User: The target is the beta subunit of the pyruvate dehydrogenase E1 component from Dikarya, possibly just one domain of it. The binder is a nanobody.

Target sequence: MFLENELLYGESFPLSEEAASPDFVIPIGKAKIEREGTDVSVISHTRNLLFCLEAAKVVKEKYGVSVEVLNLRSIKPLDLDAIFATIKKTGHAITVEAGFPGFGVGSEICAQVMESEAFDYLDAPMERITGCEVPTPYAKSLEDFAFPDTPTVVRGIEKVLSLGEWA

Starting nanobody: QVQLQESGGGVVGPGGSLRLACAFSGRISSIYKLAWFRQTPGEERDFVAAIRLSDGTTSYGDFVEGRFTITRDNAKNTVNLQMNFLKPEDTADYYCAATLKDGGRLGAGYWGQGTQVTVSS

Computed backbone of the complex, before any changes:
Amino acid sequence: MFLENELLYGESFPLSEEAASPDFVIPIGKAKIEREGTDVSVISHTRNLLFCLEAAKVVKEKYGVSVEVLNLRSIKPLDLDAIFATIKKTGHAITVEAGFPGFGVGSEICAQVMESEAFDYLDAPMERITGCEVPTPYAKSLEDFAFPDTPTVVRGIEKVLSLGEWA
Amino acid sequence: QVQLQESGGGVVGPGGSLRLACAFSGRISSIYKLAWFRQTPGEERDFVAAIRLSDGTTSYGDFVEGRFTITRDNAKNTVNLQMNFLKPEDTADYYCAATLKDGGRLGAGYWGQGTQVTVSS
């Protein structure tokens, strides 16, 4: 049995050949398209990308939706050119991040988009996904609020595209 | 309201080809995407192929593996699915579906009545 982590490691980061080059320099603040798509942009970073890529497969299989997954790679600075380009391409966007009270990169992305010409390309409001749903107000740790999962990302895509009517 | 009518289904041997057509009419300017789905009895539908009408962008289900091609014919208001190298597991009812764009919203869709494809040895 191969662990799913090994497949995602090999598929998610084609970095192995570029990083091995003696002259390779990784651009600071440059995002990467991990998956090409045309219907909706999923903008995320770090470990959350695994859930975004899984969600992209689920919605393609279920709805025929083509998801673009943009890996920010850095949140300071943000690659605004890449963010605006993917929004102009798809017309729909969600952000996916770990949930932390009072702060989130998704809010900054939404603000920058609203202040830019990319706003004119949005066909629906952006959706921000910040964590797993917690069923009770009694959650006692940041871990209870912090981490999205694949179903939560799928629901975000369904919401921004109004896909519930296909079920 | 959009109307969809499939045609072109039938019986072929393994490795054969069929061409499905979906004629669409009604509020054509509201159509965002036309798609093909398939369904075997007792199972959920599977996504086969889609084409976005504004720019012709296509997408395919993973099982297609390059064997099917979706195209549009604007003169006839049809979308066609060319199916090559058919396998017995491609046997299903094939449905055309349209996704509309209404006020920036996607998701509301129309279905055709389906056309049967049978691949038998």
């Amino acid at each position: 049995m191969f662990l799913e982590n090994e497949l995602l490691y090999g598929e998610s980061f084609p970095l192995s050949e570029e990083a091995a080059s003696p002259d390779f320099v990784i651009p600071i603040g440059k995002a990467k398209i991990e998956r090409e798509g045309t219907d909706v942009s999923v903008i995320s970073h770090t470990r959350n990308l695994l859930f975004c890529l899984e969600a992209a497969k689920v919605v393609k299989e279920k709805y025929g939706v083509s998801v673009e997954v943009l890996n920010l790679r850095s949140i300071k600075p943000l690659d605004l050119d890449a963010i605006f380009a993917t929004i102009k391409k798809t017309g729909h966007a969600i952000t996916v991040e770990a949930g932390f009270p009072g702060f989130g990169v998704g809010s900054e992305i939404c603000a920058q988009v609203m202040e830019s010409e990319a706003f004119d390309y949005l066909d629906a409001p952006m959706e921000r996904i910040t964590g797993c749903e917690v069923p009770t107000p009694y959650a006692k740790s940041l871990e209870d609020f912090a981490f999205p999962d694949t179903p939560t990302v799928v629901r975000g895509i369904e919401k921004v595209l109004s896909l519930g009517e296909w079920a | 309201q959009v109307q969809l009518q499939e045609s072109g289904g039938g019986v072929v041997g393994p490795g054969g080809s069929l061409r499905l057509a979906c004629a669409f009419s009604g509020r054509i300017s509201s159509i965002y995407k036309l798609a093909w789905f398939r369904q075997t009895p007792g199972e959920e539908r599977d996504f086969v192929a889609a084409i976005r009408l504004s720019d012709g962008t296509t997408s395919y289900g993973d099982f297609v593996e390059g064997r099917f091609t979706i195209t549009r014919d604007n003169a006839k208001n049809t979308v066609n699915l060319q199916m090559n190298f058919l396998k017995p597991e491609d046997t299903a009812d094939y449905y055309c579906a349209a996704t509309l764009k209404d006020g920036g919203r996607l998701g509301a869709g129309y279905w055709g009545q389906g056309t049967q494809v049978t691949v038998s040895s």

Which site are we looking at?

Expert: It takes in target T38 and D39, the partly helical stretch from K60 to S66, H92, D123, and the tail from L161 to A167. Numbering runs sequentially along each chain, with no antibody scheme. Every structure and binding outcome here is computed, not measured.

User: Each mutant is made from the best design so far, the parent sequence. Does T99G/L106V favour or disfavour binding?

Expert: It is predicted to disfavour binding. Both mutations shrink CDR3 side chains, but neither the starting nanobody nor the mutant can be placed reliably on the target, so contacts offer no explanation.

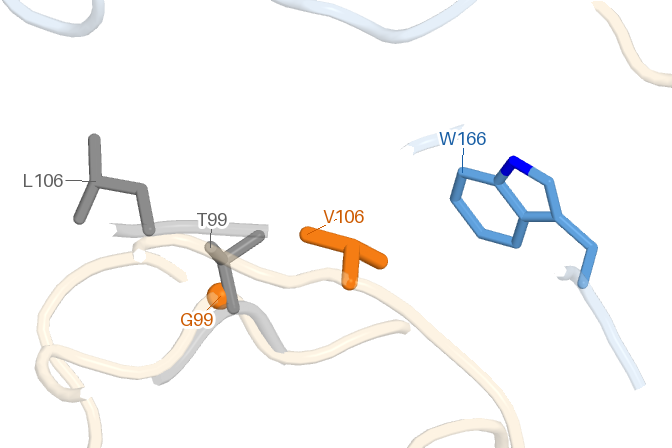
T99G/L106V near target W166, with the old binder laid onto the new pose, old side chains in gray, new ones in orange and target residues in blue. In every panel, a dashed line is a polar contact in that particular model; the text counts only contacts that most of the models share.

User: Does K101E/G107R compromise binding relative to the parent sequence?

Expert: Yes, it is predicted to. In CDR3, it reverses one charge and puts an arginine in place of a glycine. The binding position remains uncertain.

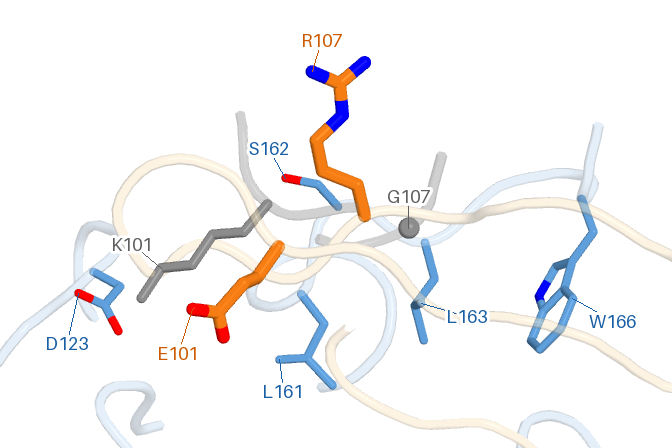
K101E/G107R with target D123, L161, S162, L163 and W166.

User: Would G107R alone bind less well?

Expert: No, it is expected to bind about as well, still without a dependable pose, and the parent sequence stays. This points to K101E as the harmful half of the previous pair.

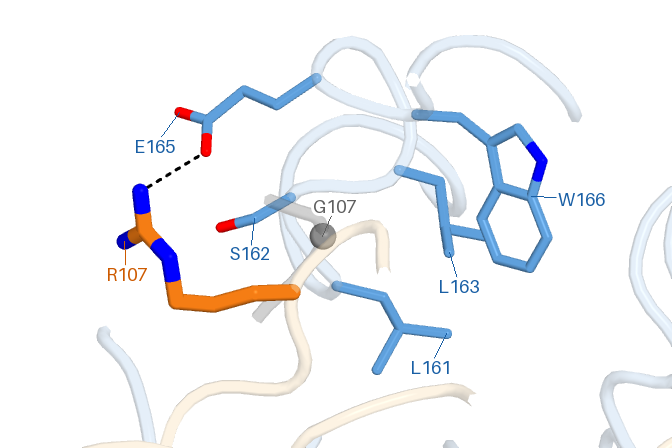
G107R with target L161, S162, L163, E165 and W166.

User: Is K33Y/T99S likely to be harmful?

Expert: Yes, the prediction is worse. A CDR1 lysine becomes aromatic and a CDR3 threonine loses its methyl group. Without a trustworthy pose or single mutants, the cause stays open.

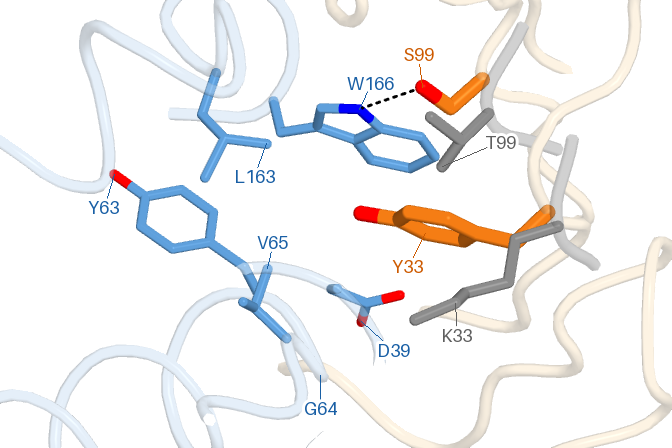
K33Y/T99S with target D39, Y63, G64 and W166.

User: Comment on whether G107R/Y110K favours or disfavours binding.

Expert: It favours predicted binding and becomes the parent sequence. The nanobody now has a credible pose, in which its CDR3 residue R107 grazes target L161 and S162, while its K110 makes no lasting target contact. Since G107R alone is neutral, Y110K appears to make the difference, at least alongside it. The contacts don't explain why, though an effect on loop shape is possible.

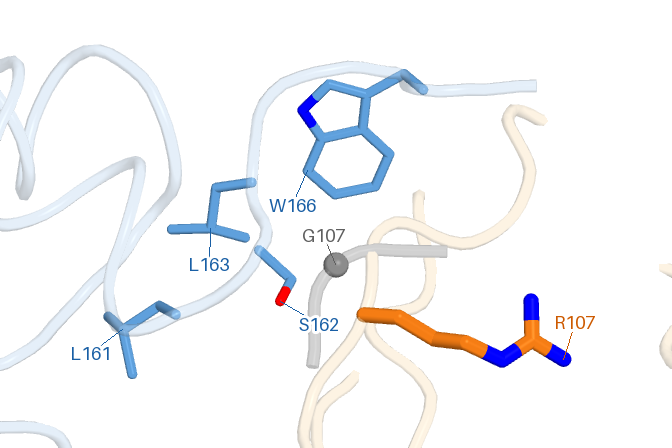
G107R with target L161, S162, L163 and W166.

User: Does K33L/A50Q compromise binding?

Expert: Yes, severely in the model, and the pose becomes unreliable. In the parent sequence, K33 forms a salt bridge with target D39 and a hydrogen bond to the backbone of target G64. A leucine side chain can do neither. A50 in CDR2 just brushes target G64, where glutamine might crowd the fit, so either mutation could be responsible.

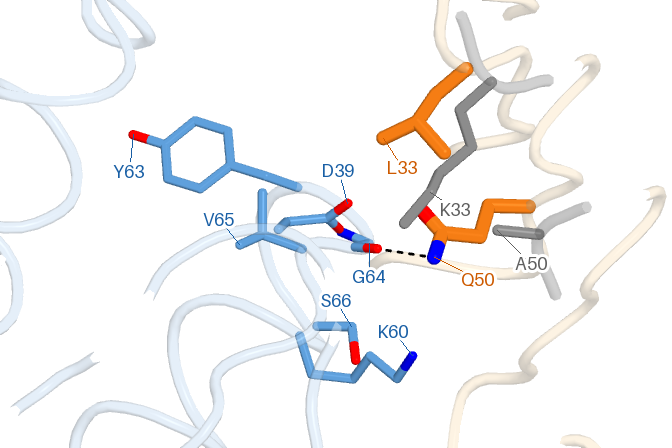
K33L/A50Q with target D39, K60, Y63 and G64.

User: Would the A98V/K110V mutant bind less well than the parent sequence?

Expert: Yes, far less well by prediction, with no clear docking position. Before mutation, binder A98 lightly touches target W166 and binder K110 has no steady partner. Two branched valines may reshape CDR3, but their effects can't be separated.

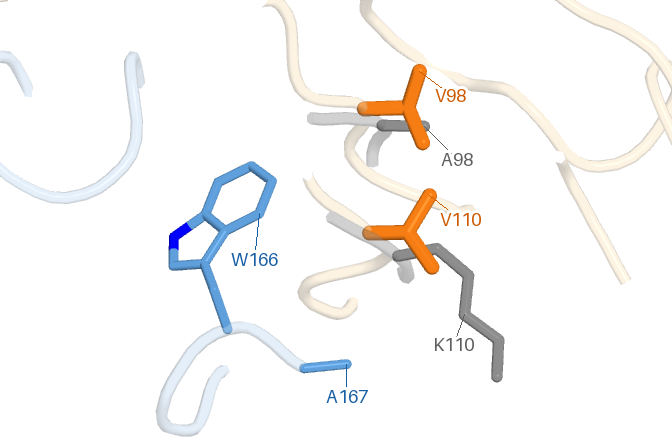
A98V/K110V with target W166 and A167.

User: Is K33R likely to be harmful?

Expert: No, it is predicted to be highly beneficial, and it joins the parent sequence. The arginine gives up lysine's salt bridge with target D39 and hydrogen bonds to the backbone of target Y63 as well as G64, which plausibly suits its broad guanidinium group. Binder R52 picks up a salt bridge with target D39. Binder Y32 moves its packing from target D39 to H92, binder F47 moves from target K60 to Y63, and binder F37 leaves target K62.

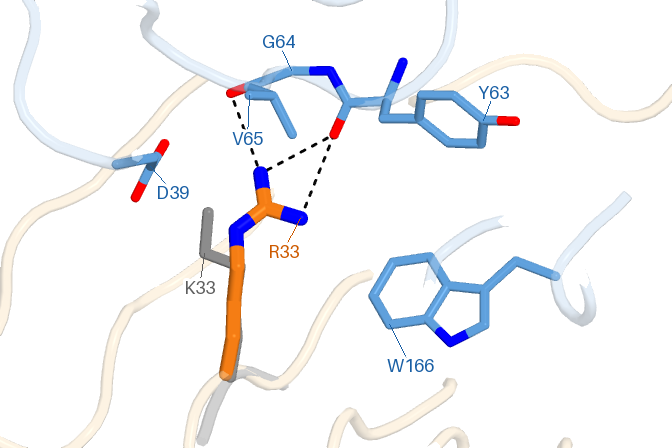
K33R with target D39, Y63, G64 and W166, the old binder laid onto the new pose.

User: Does Y32N/G104L favour or disfavour binding?

Expert: It strongly disfavours modelled binding. Y32 in CDR1 rests against target H92, whereas asparagine only skims target H92 and D123. G104 in CDR3 lightly touches target D123, A124 and P125, and leucine keeps only the last. Other CDR3 contacts rearrange, and binder Y60 loses its backbone hydrogen bond to target K60. Losing either the ring or glycine's flexibility could be the cause.

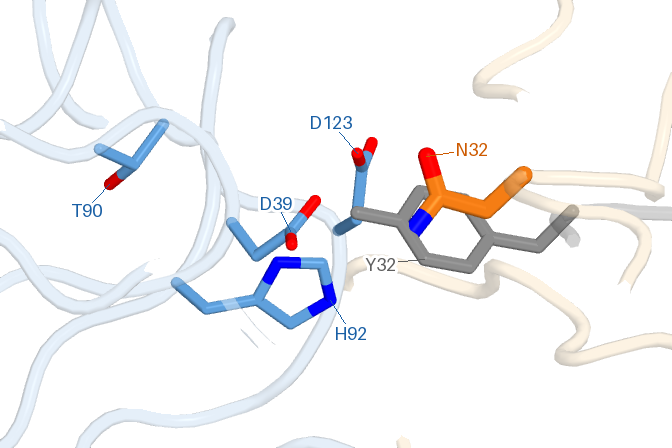
Y32N with target D39, T90, H92 and D123.

User: Does T99I compromise binding?

Expert: Yes, the computed loss is large. In CDR3, threonine only grazes target L161, L163 and W166, while isoleucine nestles against target Y63 and W166. However, binder R33 loses its bond to the target Y63 backbone and pairs with target D39, and binder Y32 and F47 leave target H92 and Y63 respectively. The extra packing seems to undo the arrangement that came with arginine.

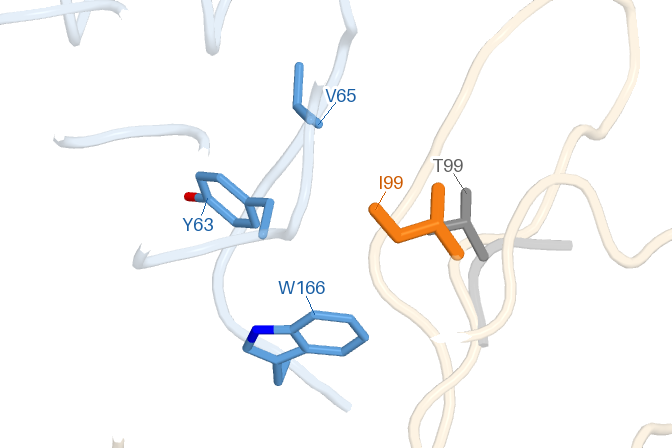
T99I with target Y63, V65 and W166, the old binder laid onto the new pose.

User: Would the A97L mutant bind less well?

Expert: Yes, it is expected to bind far less well, and it can no longer be placed with confidence. A97, at the start of CDR3, sits against target W166. That spot probably has room for a methyl group but not for leucine.

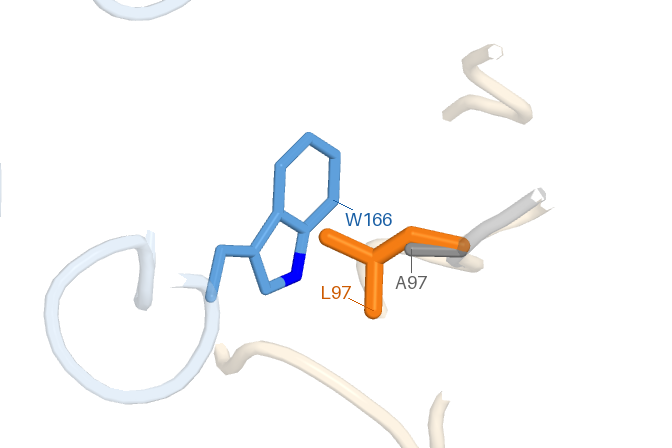
A97L with target W166, the mutant laid onto the earlier design's pose.

User: Is R33H likely to be harmful?

Expert: Yes, very harmful in the prediction. Histidine lies against target G64 but makes neither of arginine's hydrogen bonds to the target backbone, perhaps for lack of reach. The pose shifts, binder S59 loses its bond to target G64, and binder D46 approaches the like-charged target E61.

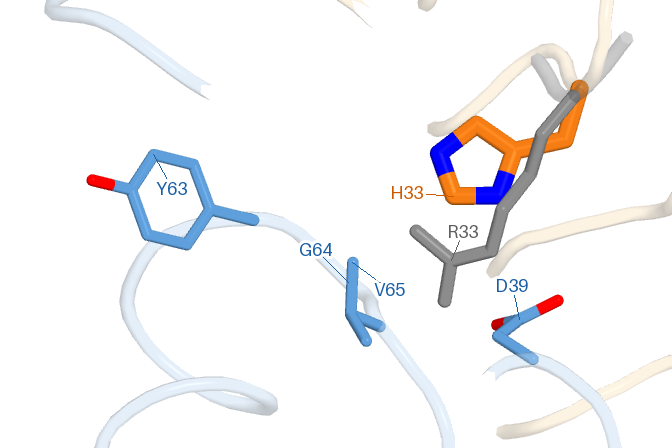
R33H with target D39, Y63, G64 and V65, the old binder laid onto the new pose.

User: Comment on whether R33S/G104N favours or disfavours binding.

Expert: It greatly disfavours predicted binding and leaves the pose undefined. Serine is probably too short to replace arginine's bonds to target Y63 and G64. Asparagine also adds bulk where the binder's glycine skims target D123 to P125, so neither mutation takes the blame alone.

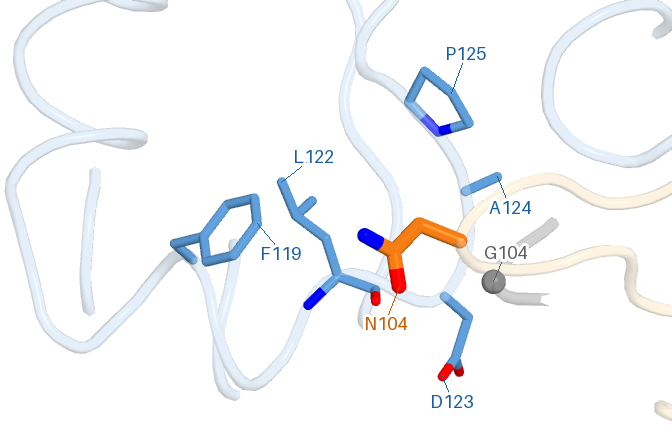
G104N with target D123, A124 and P125, the mutant laid onto the earlier design's pose.

User: Does R33Q/S59L compromise binding?

Expert: No, it roughly matches the parent sequence in the model and isn't carried forward. Glutamine keeps the hydrogen bond to the backbone of target G64, though not Y63. In CDR2, leucine trades serine's bond to target G64 for broader packing across target K60, G64 and S66. The pose shifts, and gains and losses may cancel.

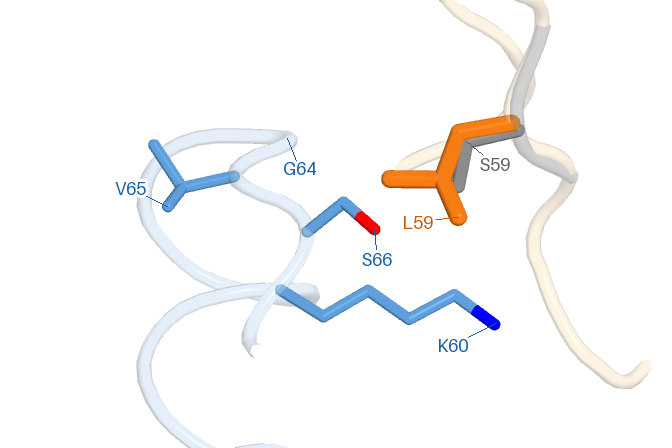
S59L with target K60, G64, V65 and S66, the old binder laid onto the new pose.

User: Would the S29D mutant bind less well?

Expert: No, about as well by prediction, so the parent sequence stays. Neither residue at this CDR1 position holds a contact with the target, which probably explains why the added charge matters little.

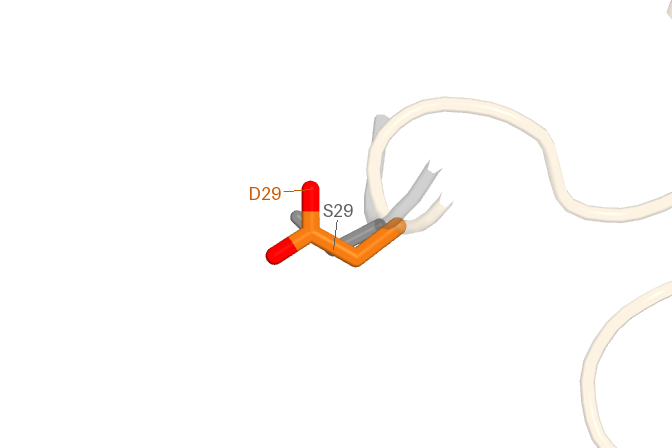
S29D, with no target residue close enough to be drawn.

User: Is R33K/T99I likely to be harmful?

Expert: No, it is predicted to be beneficial, and it becomes the parent sequence. Binder K33 regains the salt bridge with target D39 and bonds to the backbone of target G64, giving up Y63. Binder I99 replaces threonine's glancing contacts with packing against target Y63 and W166. The pose shifts, bringing binder Y32 onto target D39 and binder F37 onto target K62.

The two positions depend on each other: arginine fares far better than lysine beside T99, yet lysine fares better beside I99. A reasonable inference is that lysine and isoleucine suit the same pose, while arginine does best in another.

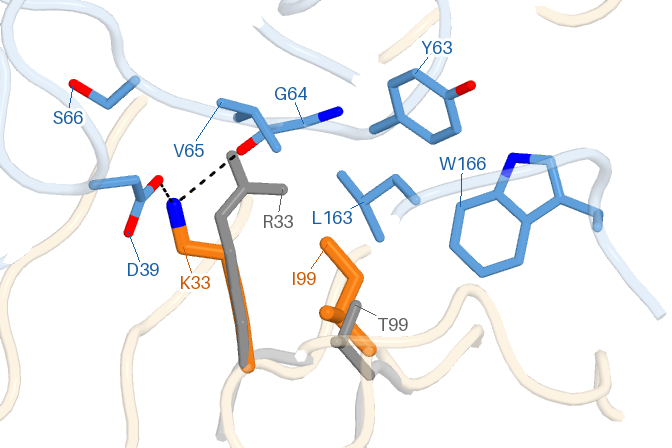
R33K/T99I with target D39, Y63, G64 and W166, the old binder laid onto the new pose.

User: Does Y32V/A108V favour or disfavour binding?

Expert: It sharply disfavours computed binding, and no reliable pose remains. Binder Y32 lies against target D39 and makes a hydrogen bond to it that valine's side chain cannot. A108 in CDR3 fits against target Y63 and W166 and pairs backbone to backbone with target A167, so added bulk might pry it away. Either mutation could account for the loss.

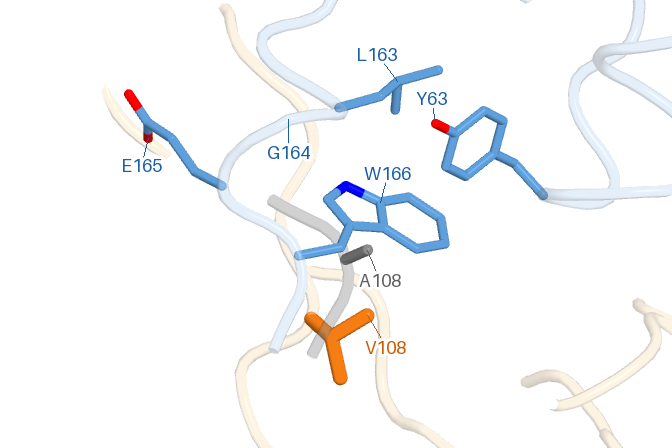
A108V with target Y63, L163, E165 and W166.

User: Does Y32W compromise binding?

Expert: Yes, the predicted loss is large. Tryptophan still leans on target D39 but lacks tyrosine's hydrogen bond to it. Binder G104 also loses its backbone bond to target H92, and binder A108 loses its packing against target Y63 and its bond with target A167. Tyrosine's hydroxyl, its size or both seem to matter.

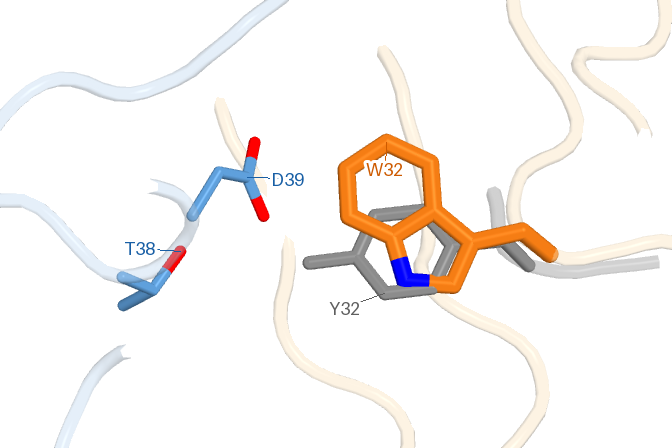
Y32W with target T38 and D39.

User: Which design comes out best overall?

Expert: It is the starting nanobody with T99I/G107R/Y110K, position 33 having returned to lysine. It is predicted to bind far better than the start, and its interface is modelled with confidence.

Final sequence: QVQLQESGGGVVGPGGSLRLACAFSGRISSIYKLAWFRQTPGEERDFVAAIRLSDGTTSYGDFVEGRFTITRDNAKNTVNLQMNFLKPEDTADYYCAAILKDGGRLRAGKWGQGTQVTVSS

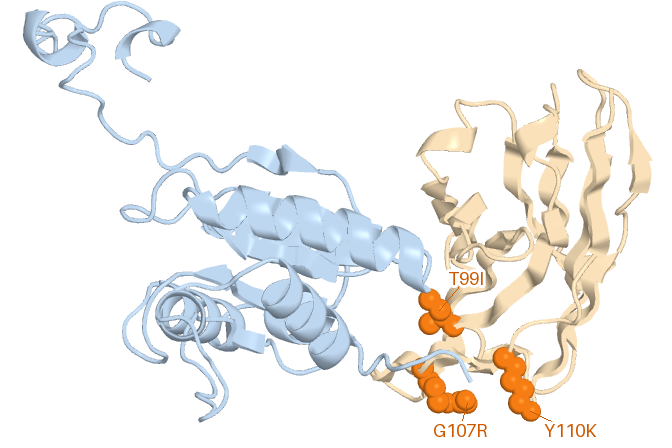
The whole final complex, with the target in pale blue, the binder in pale orange and the side chains that differ from the start as orange spheres.

User: What does this target want from a binder?

Expert: The predictions favour polar partners around target D39: a tyrosine at binder position 32 for a hydrogen bond, with binder K33 and R52 supplying salt bridges. Position 33 does best with a long hydrogen bond donor that reaches the backbone of target G64. It should be chosen together with binder position 99, where isoleucine suits lysine and threonine suits arginine.

They also favour a snug nonpolar surface around target Y63 and W166. Binder F37, I99 and A108 touch both, and binder A97 and W111 add to the cover on the tryptophan. The CDR3 backbone hydrogen bonds to target H92, L161 and A167, while framework F47 and D62 meet target K60 through packing and a salt bridge. Binder R107 and K110 are favoured as a pair, although direct contacts don't explain it.

On the binder, the predictions argue against leucine at 97, tryptophan at 32, histidine at 33, R33 combined with I99, and probably glutamate at 101. Keeping positions 50, 98, 104 and 108 small also looks prudent, though that evidence comes only from double mutants.